# Tuning an antibody against the sulfur carrier protein ThiS

The target is bacterial ThiS: MTDIEVIVNGAPHRVASGATIRDLLLALGLGAKPVAVERNREVVPRARHDQTSLCAGDRLELVTFVGGG

The starting binder is an antibody Fv: VH: EVQLLESGGGLVQPGGSLRLSCAASGFTFSTYDMSWVRQAPGKGLEWVSSISDDGSSTYYADSVKGRFTISRDNSKNTLYLQMNSLRAEDTAVYYCARKPPLLLPDDNGTPVWGQGTTVTVSS VL: QAVLTQPASLSASPGASASLTCTLRSGINAGDHWIYWYQQKPGSPPQYLLRYATEHFKQQGSGVPSRFSGSKDASANAGILLISGLQSEDEADYYCMIDHDDGEVFGGGTKLTVL

Computed backbone of the complex, before any changes:
């Protein structure tokens, strides 16, 4: 089993090698939520989440949205 | 060895109150969210309540909202469930459960369940 | 409609495989959730078996044999617990669970009989 380390909102997490951003969002309980993702200071559009693999040392900023009334 | 031990169950009349306790050992209690889950005789599992690791967020099933209060004391490694206005349908075995972290960062933080404590609400 | 639906019973022979399903209600996608599996034998508390989100995010319980595995069937909107090489001690009730709307939701359970 091969794990890599990524930083998510400033905190370290160990994730399986080959995991995508989509996999990470699901694992964090955000699979059904609108989430903005910035990877290494670059925005990753939602359409690319399931095809963008995580690398060791990646820094991810995740922002969930609160919808207006 | 991770252990959860519930206590405080018993026989109580409708409208009565009980306070359940769950003593935790063998892990860092303050870093885990916790739940209470119950099982009525011959029935399936029903979630009752959850509390975040620092106690700042609490959640309740609709069937117990307003009557039950979950709390924790991290200095005593203890989870509590205050049950008020008890009804016959609250009769069940009550399990204390450790919730796993959503990711598996460093350890084998799995769900763990206690042995349960029995609450019987009967006239 | 229940959030999680499990068949009430299932029978299989020793040495065979059992495939236990946990179907999510229309409007809740199995692909968006960790699906947890618990085993309960008569007179005992439930025991954690495993949980599955994706092939990259899954967790086997401590001491749970590898013949227990989790998966999802997207076309059926379901989680799957596969038990291969069935043994008599696998006879038990099996519950699935998901986190949903800030709470936990359990399926009704499947009684597995091994004959």
């Amino acid at each position: 089993m091969t794990d890599i380390e990524v930083i998510v909102n400033g905190a370290p997490h160990r994730v399986a090698s080959g995991a995508t951003i989509r996999d990470l969002l699901l694992a964090l309980g955000l699979g059904a939520k609108p989430v903005a993702v910035e990877r290494n200071r670059e925005v990753v559009p939602r359409a690319r989440h399931d095809q963008t693999s995580l690398c060791a040392g990646d820094r991810l900023e995740l922002v969930t949205f609160v919808g207006g009334g | 060895e991770v252990q959860l031990l519930e206590s405080g169950g018993g026989l109580v009349q409708p409208g009565g109150s009980l306070r359940l306790s769950c003593a935790a050992s063998g892990f860092t209690f303050s870093t885990y969210d916790m739940s209470w889950v119950r099982q009525a005789p011959g029935k399936g599992l029903e979630w009752v309540s959850s509390i975040s690791d620092d106690g700042s967020s609490t959640y309740y099933a609709d069937s117990v909202k307003g009557r039950f209060t979950i709390s924790r004391d991290n200095s005593k490694n203890t989870l509590y469930l205050q049950m008020n206005s008890l009804r016959a349908e609250d009769t069940a075995v009550y399990y204390c459960a450790r919730k796993p972290p959503l990711l598996l960062p460093d350890d084998n933080g799995t769900p763990v369940w206690g042995q349960g404590t029995t609450v019987t609400v009967s006239s | 409609q229940a959030v999680l639906t499990q068949p009430a019973s299932l029978s299989a022979s020793p040495g065979a495989s059992a495939s236990l399903t946990c179907t999510l209600r229309s409007g809740i996608n199995a692909g968006d959730h960790w699906i947890y599996w618990y085993q309960q034998k008569p007179g005992s508390p439930p025991q954690y078996l495993l949980r599955y989100a994706t092939e990259h995010f899954k967790q086997q319980g401590s001491g749970v044999p590898s013949r227990f595995s989790g998966s999802k069937d997207a076309s059926a909107n379901a989680g799957i617990l596969l038990i291969s090489g069935l043994q008599s001690e696998d006879e038990a009730d099996y519950y699935c669970m998901i986190d949903h709307d800030d709470g936990e939701v359990f399926g009704g359970g499947t009684k597995l009989t091994v004959l």

HC and LC mark the binder's heavy and light chains, each numbered sequentially. All structures and outcomes here are model predictions, so experiments could tell a different story.

The site centers on a ThiS helix carrying charged R22 and D23 and nonpolar L26, A27 and L28, flanked by strand and loop residues. The binder reaches it with the loops CDR-L1, CDR-L2 and CDR-H3.

## LC F to M at position 57

Q: What happens when methionine replaces this CDR-L2 phenylalanine?

A: Predicted binding is reduced. LC F57 lies against target V15, A19, D23, L24 and A27, while the candidate cannot be placed reliably. A flexible chain may fill this mostly nonpolar patch less well than a rigid one.

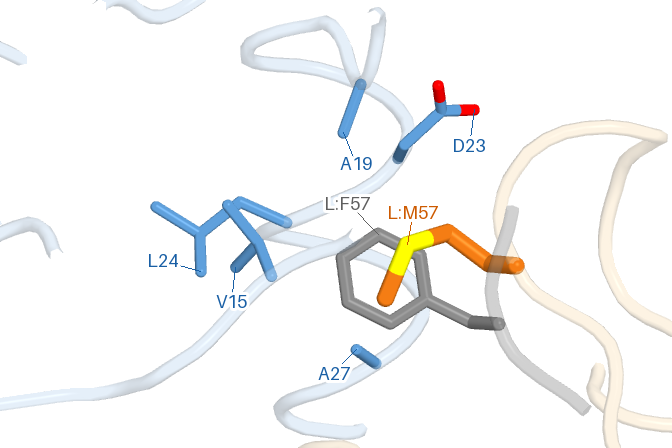
LC F to M at position 57, with the old side chain gray, the new one orange, and target V15, A19, D23, L24 and A27 blue. Throughout, dashed lines are the polar contacts of just the one model drawn; the discussion ignores those that don't recur across predictions.

## LC D to Y at position 32

Q: How does tyrosine fare in place of this CDR-L1 aspartate?

A: The calculation disfavors it. LC D32 forms a salt bridge with target R22 and touches target G31 and A32. The candidate's pose is uncertain, but tyrosine lacks the charge for that bridge.

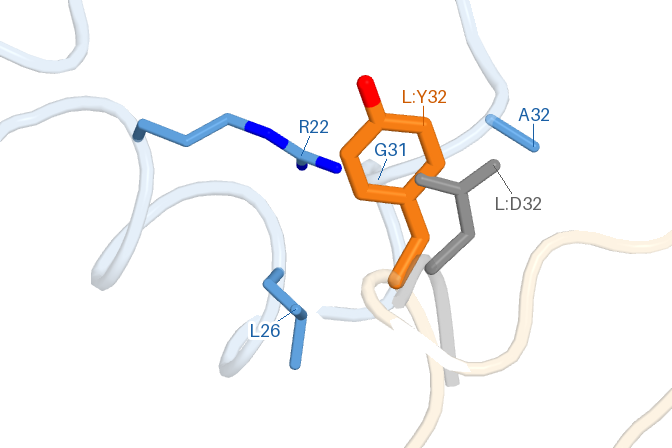
LC D to Y at position 32, overlaid on the earlier pose with target R22, L26, G31 and A32.

## LC G to I at position 31

Q: What if the neighboring glycine becomes isoleucine?

A: This candidate is expected to be a weaker binder. LC G31 only grazes target R22 and L26, and isoleucine yields no dependable structure. There may be little room for a side chain.

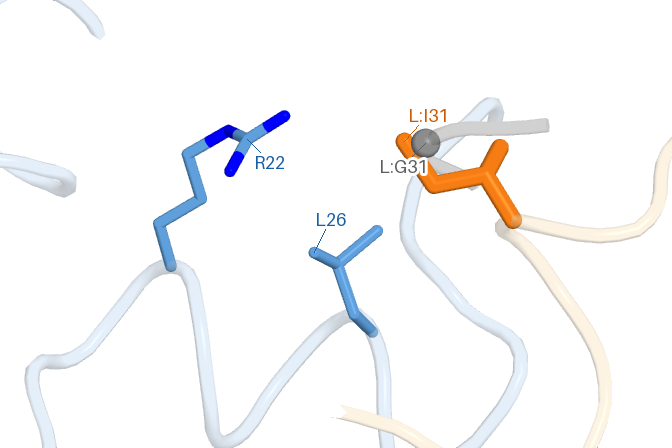
LC G to I at position 31, beside target R22 and L26.

## LC D to M at position 32

Q: Can methionine stand in for the aspartate?

A: It scores below the current lead, still the starting design. No trustworthy pose emerges, though a neutral methionine cannot reproduce the charge pairing with target R22.

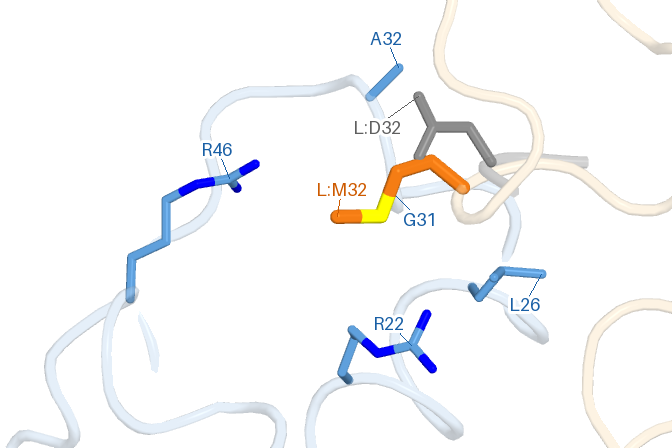
LC D to M at position 32, with target R22, L26, G31, A32 and R46.

## LC H to Y at position 33

Q: What does exchanging this CDR-L1 histidine for tyrosine do?

A: Predicted binding is improved, and the candidate becomes the current lead. LC H33 brushes target L26, whereas tyrosine brushes target A32 as well. The longer ring may fit better, but such light contacts hardly explain the gain.

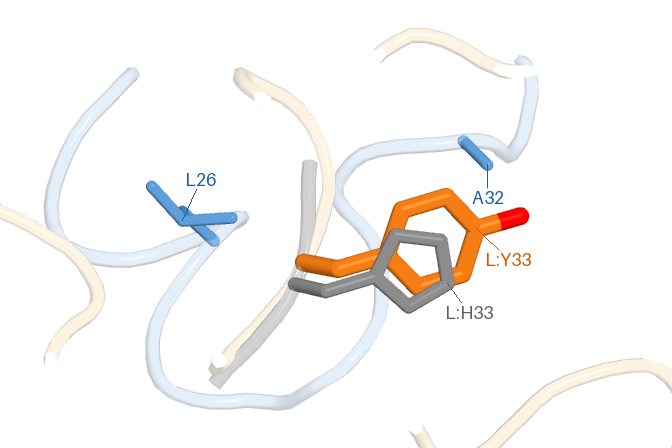
LC H to Y at position 33, near target L26 and A32.

## LC G to A at position 31

Q: How does alanine compare with glycine?

A: It is predicted to diminish binding. In the current lead, the LC G31 backbone hydrogen-bonds to target R22, and alanine keeps that bond, so the contacts offer no explanation. With isoleucine also disfavored, the loop may need glycine's small size or backbone freedom.

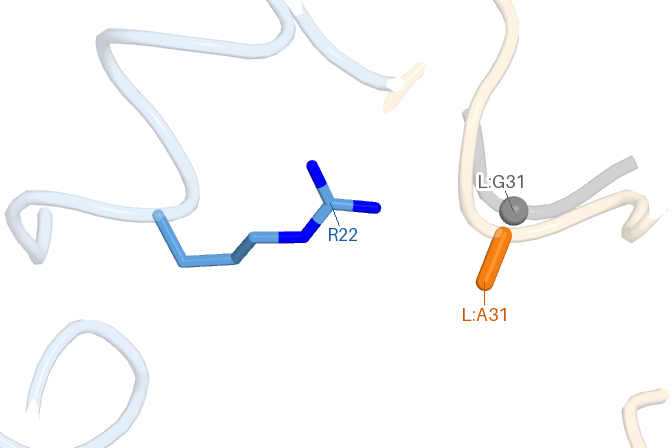
LC G to A at position 31, with target R22.

## LC T to K at position 54

Q: What comes of putting lysine into CDR-L2?

A: The candidate scores below the current lead. LC T54 rests on target L26, and lysine keeps that contact while adding a salt bridge to target D23. Although other contacts also appear, HC L103 loses target A27 and L28, and LC H56 loses target G18. The new bridge may cost more in packing than it returns.

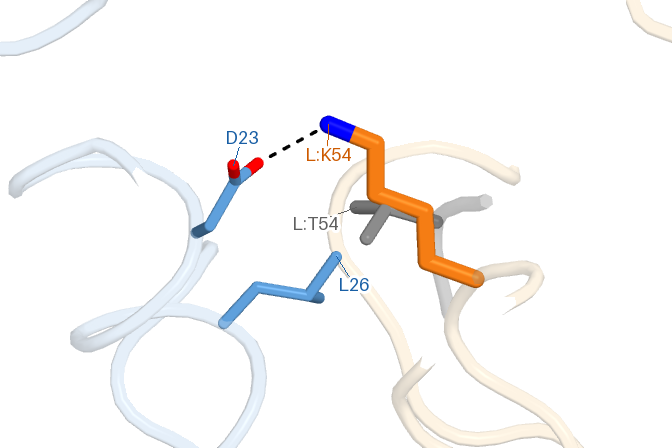
LC T to K at position 54, beside target D23 and L26.

## LC D to I at position 32

Q: How does isoleucine do in the aspartate's place?

A: Predicted binding is sharply reduced, and the complex cannot be modelled with confidence. Like tyrosine and methionine, isoleucine removes the charge facing target R22, the likely shared problem. Its branching may also strain the loop.

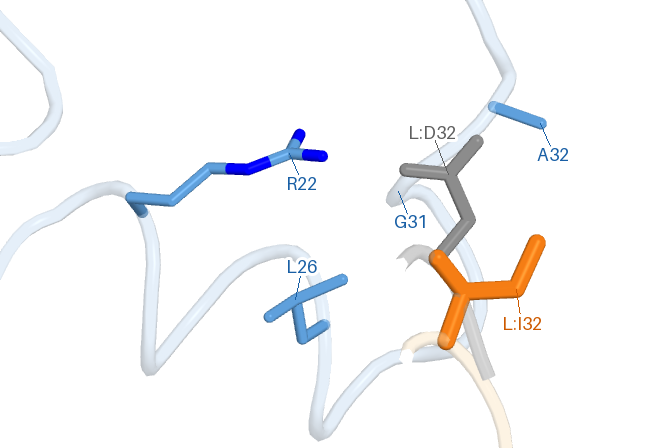
LC D to I at position 32, with target R22, L26, G31 and A32.

## LC W to N at position 34

Q: What if this CDR-L1 tryptophan becomes asparagine?

A: A weaker binder is expected. LC W34 sits against target A27 and hydrogen-bonds to its backbone. Asparagine, perhaps too short, only skims target L26 and A27. HC L103 also loses target A27, and a new hydrogen bond from LC H56 to target D23 apparently fails to compensate.

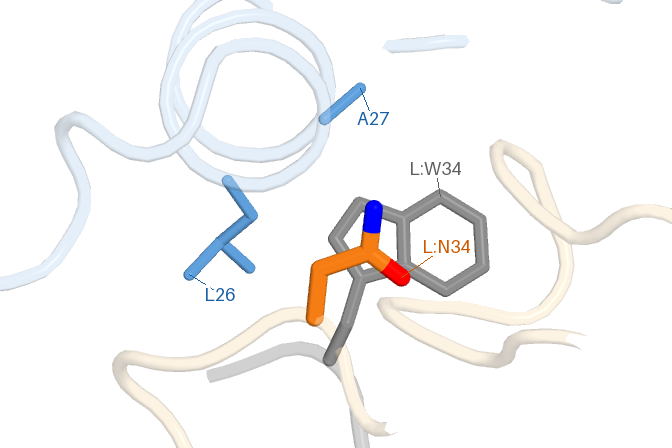
LC W to N at position 34, near target L26 and A27.

## LC A to W at position 53

Q: What does tryptophan do in place of this CDR-L2 alanine?

A: The calculation strongly disfavors it. LC A53 nestles against target L26. The candidate has no reliable pose, but a bulky ring so near the helix plausibly causes crowding.

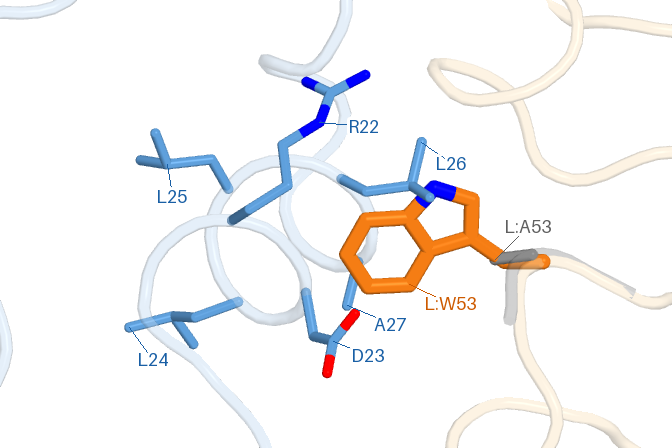
LC A to W at position 53, overlaid on the earlier pose with target R22 through A27.

## LC Y to P at position 33

Q: How does proline compare with tyrosine?

A: It scores far below the current lead. LC Y33 makes only glancing contact with target L26 and A32, yet proline leaves the binding mode uncertain. Its constrained backbone may distort CDR-L1 and displace its neighbors.

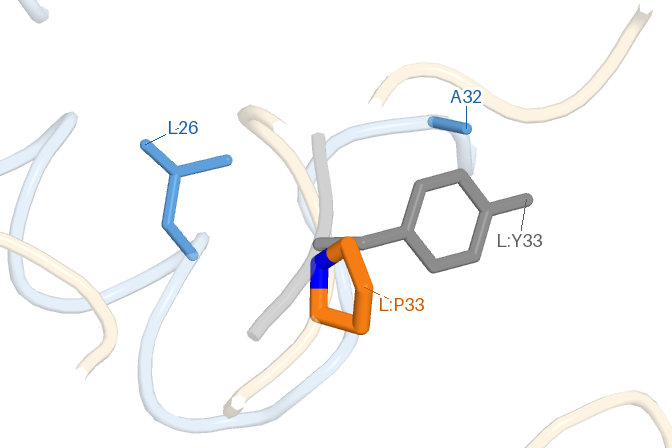
LC Y to P at position 33, with target L26 and A32.

## LC H to A at position 56

Q: What follows when this CDR-L2 histidine becomes alanine?

A: The change is predicted to diminish binding. LC H56 covers target A16, G18 and A19, while alanine scarcely reaches A16. HC L104 picks up target V15, but HC L103 loses target H13, A27 and L28, suggesting that the histidine helps seat the whole binder.

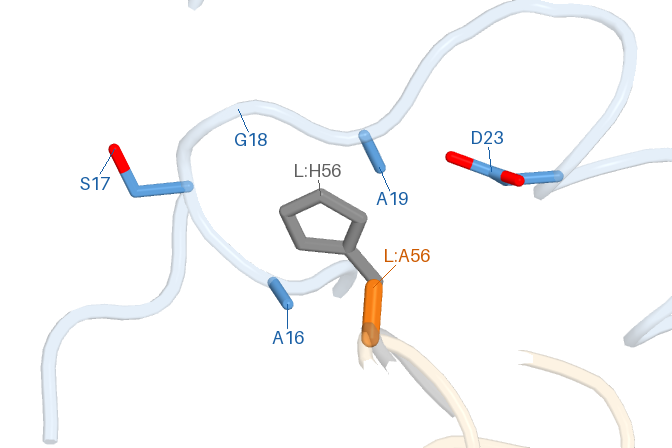
LC H to A at position 56, with target A16 through A19 and D23.

## LC F to V at position 57

Q: How does valine fare in the phenylalanine's place?

A: Predicted binding is greatly improved, making this the current lead, with LC Y33 retained. Valine keeps target D23 and A27 but gives up V15, A19 and L24. Meanwhile, LC T54 and H56 gain hydrogen bonds to target D23, and LC W34 gains one to the target L26 backbone. Compact, branched valine may let its neighbors settle onto the helix in a way that neither phenylalanine nor the long methionine allows.

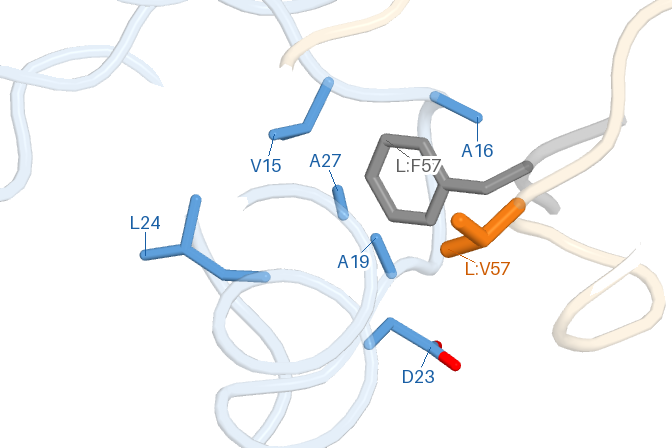
LC F to V at position 57, among target V15, A16, A19, D23, L24 and A27.

## LC W to Q at position 34

Q: Can glutamine stand in for the tryptophan?

A: Predicted binding is essentially unchanged, and the current lead stays. Glutamine loses the packing against target A27 but preserves the hydrogen bonds to the target L26 and A27 backbone, while LC A53 gains contact with L26. Those bonds may matter more than the ring.

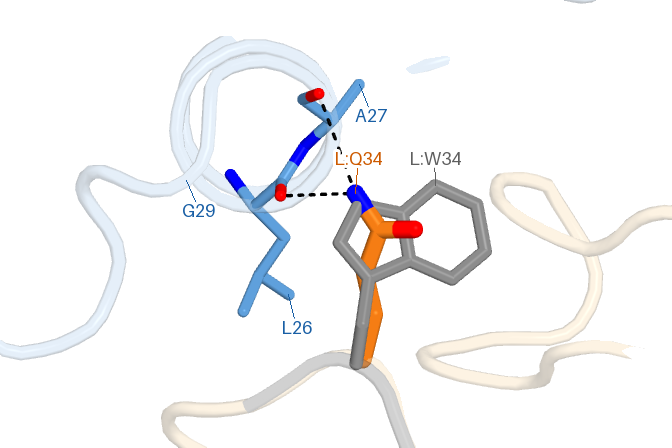
LC W to Q at position 34, with target L26, A27 and G29.

## LC W to Y at position 34

Q: And what about tyrosine here?

A: It is disfavored by the calculation. Tyrosine still leans on target A27 but loses the backbone hydrogen bonds. LC A53 gains target L26, and HC L103 loses target H13. Together with asparagine and glutamine, this points to a need for a well-placed donor.

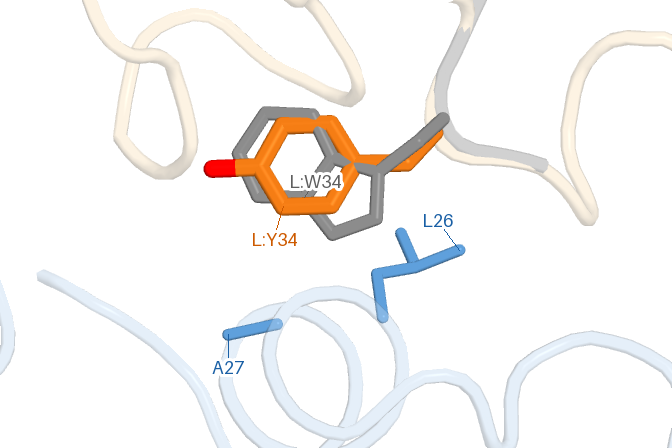
LC W to Y at position 34, beside target L26 and A27.

## HC L to G at position 103

Q: What happens when this CDR-H3 leucine becomes glycine?

A: The candidate scores about level with the current lead and is not carried forward. HC L103 touches target H13 and L28, whereas glycine makes a backbone-to-backbone hydrogen bond with target A27. One interaction may offset the other.

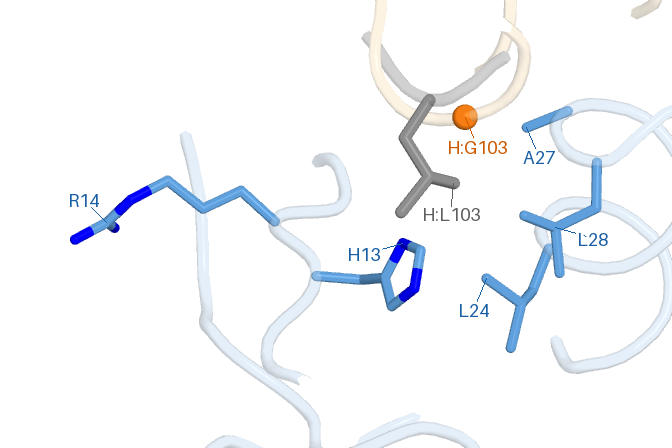
HC L to G at position 103, with target H13, R14, L24, A27 and L28.

## The best design

The best design carries LC H to Y at position 33 and LC F to V at position 57, and is expected to be a much stronger binder than the start.

Its sequence is: VH: EVQLLESGGGLVQPGGSLRLSCAASGFTFSTYDMSWVRQAPGKGLEWVSSISDDGSSTYYADSVKGRFTISRDNSKNTLYLQMNSLRAEDTAVYYCARKPPLLLPDDNGTPVWGQGTTVTVSS VL: QAVLTQPASLSASPGASASLTCTLRSGINAGDYWIYWYQQKPGSPPQYLLRYATEHVKQQGSGVPSRFSGSKDASANAGILLISGLQSEDEADYYCMIDHDDGEVFGGGTKLTVL

Its interface is modelled with confidence. LC Y33 now rests against target A32, and HC L102 and L103 meet target L28. HC D106 lies near the like-charged target D3, a possible repulsion that no candidate tests.

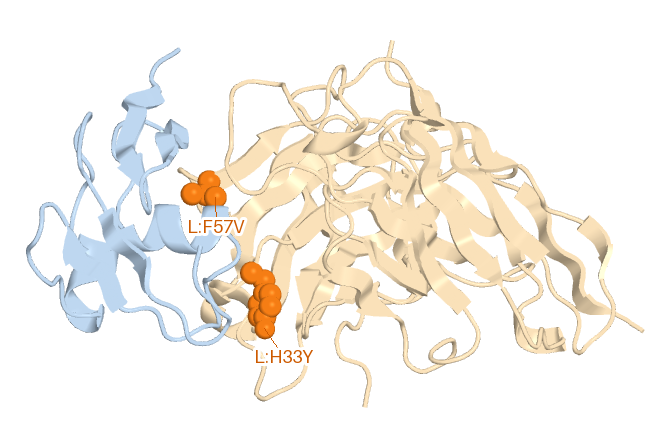
The final complex, with the target pale blue, the binder pale orange and side chains that differ from the start as orange spheres.

## What ThiS wants from a binder

The predictions favor a light chain that fits closely around the target helix. In CDR-L1, they favor glycine at LC 31, aspartate at LC 32 to pair with target R22, and tyrosine at LC 33. LC 34 does best with a donor that reaches the target L26 and A27 backbone, either tryptophan or glutamine.

In CDR-L2, they favor small alanine at LC 53 and compact valine at LC 57, with LC T54 and H56 hydrogen-bonding to target D23. HC 103 is more forgiving, accepting leucine or glycine.

The predictions argue against neutral replacements at LC 32, added bulk at LC 31 or 53, proline at LC 33, lysine at LC 54 and trimming LC 56 to alanine. They appear to reward side chains that let their neighbors fit, even at the cost of some contacts of their own.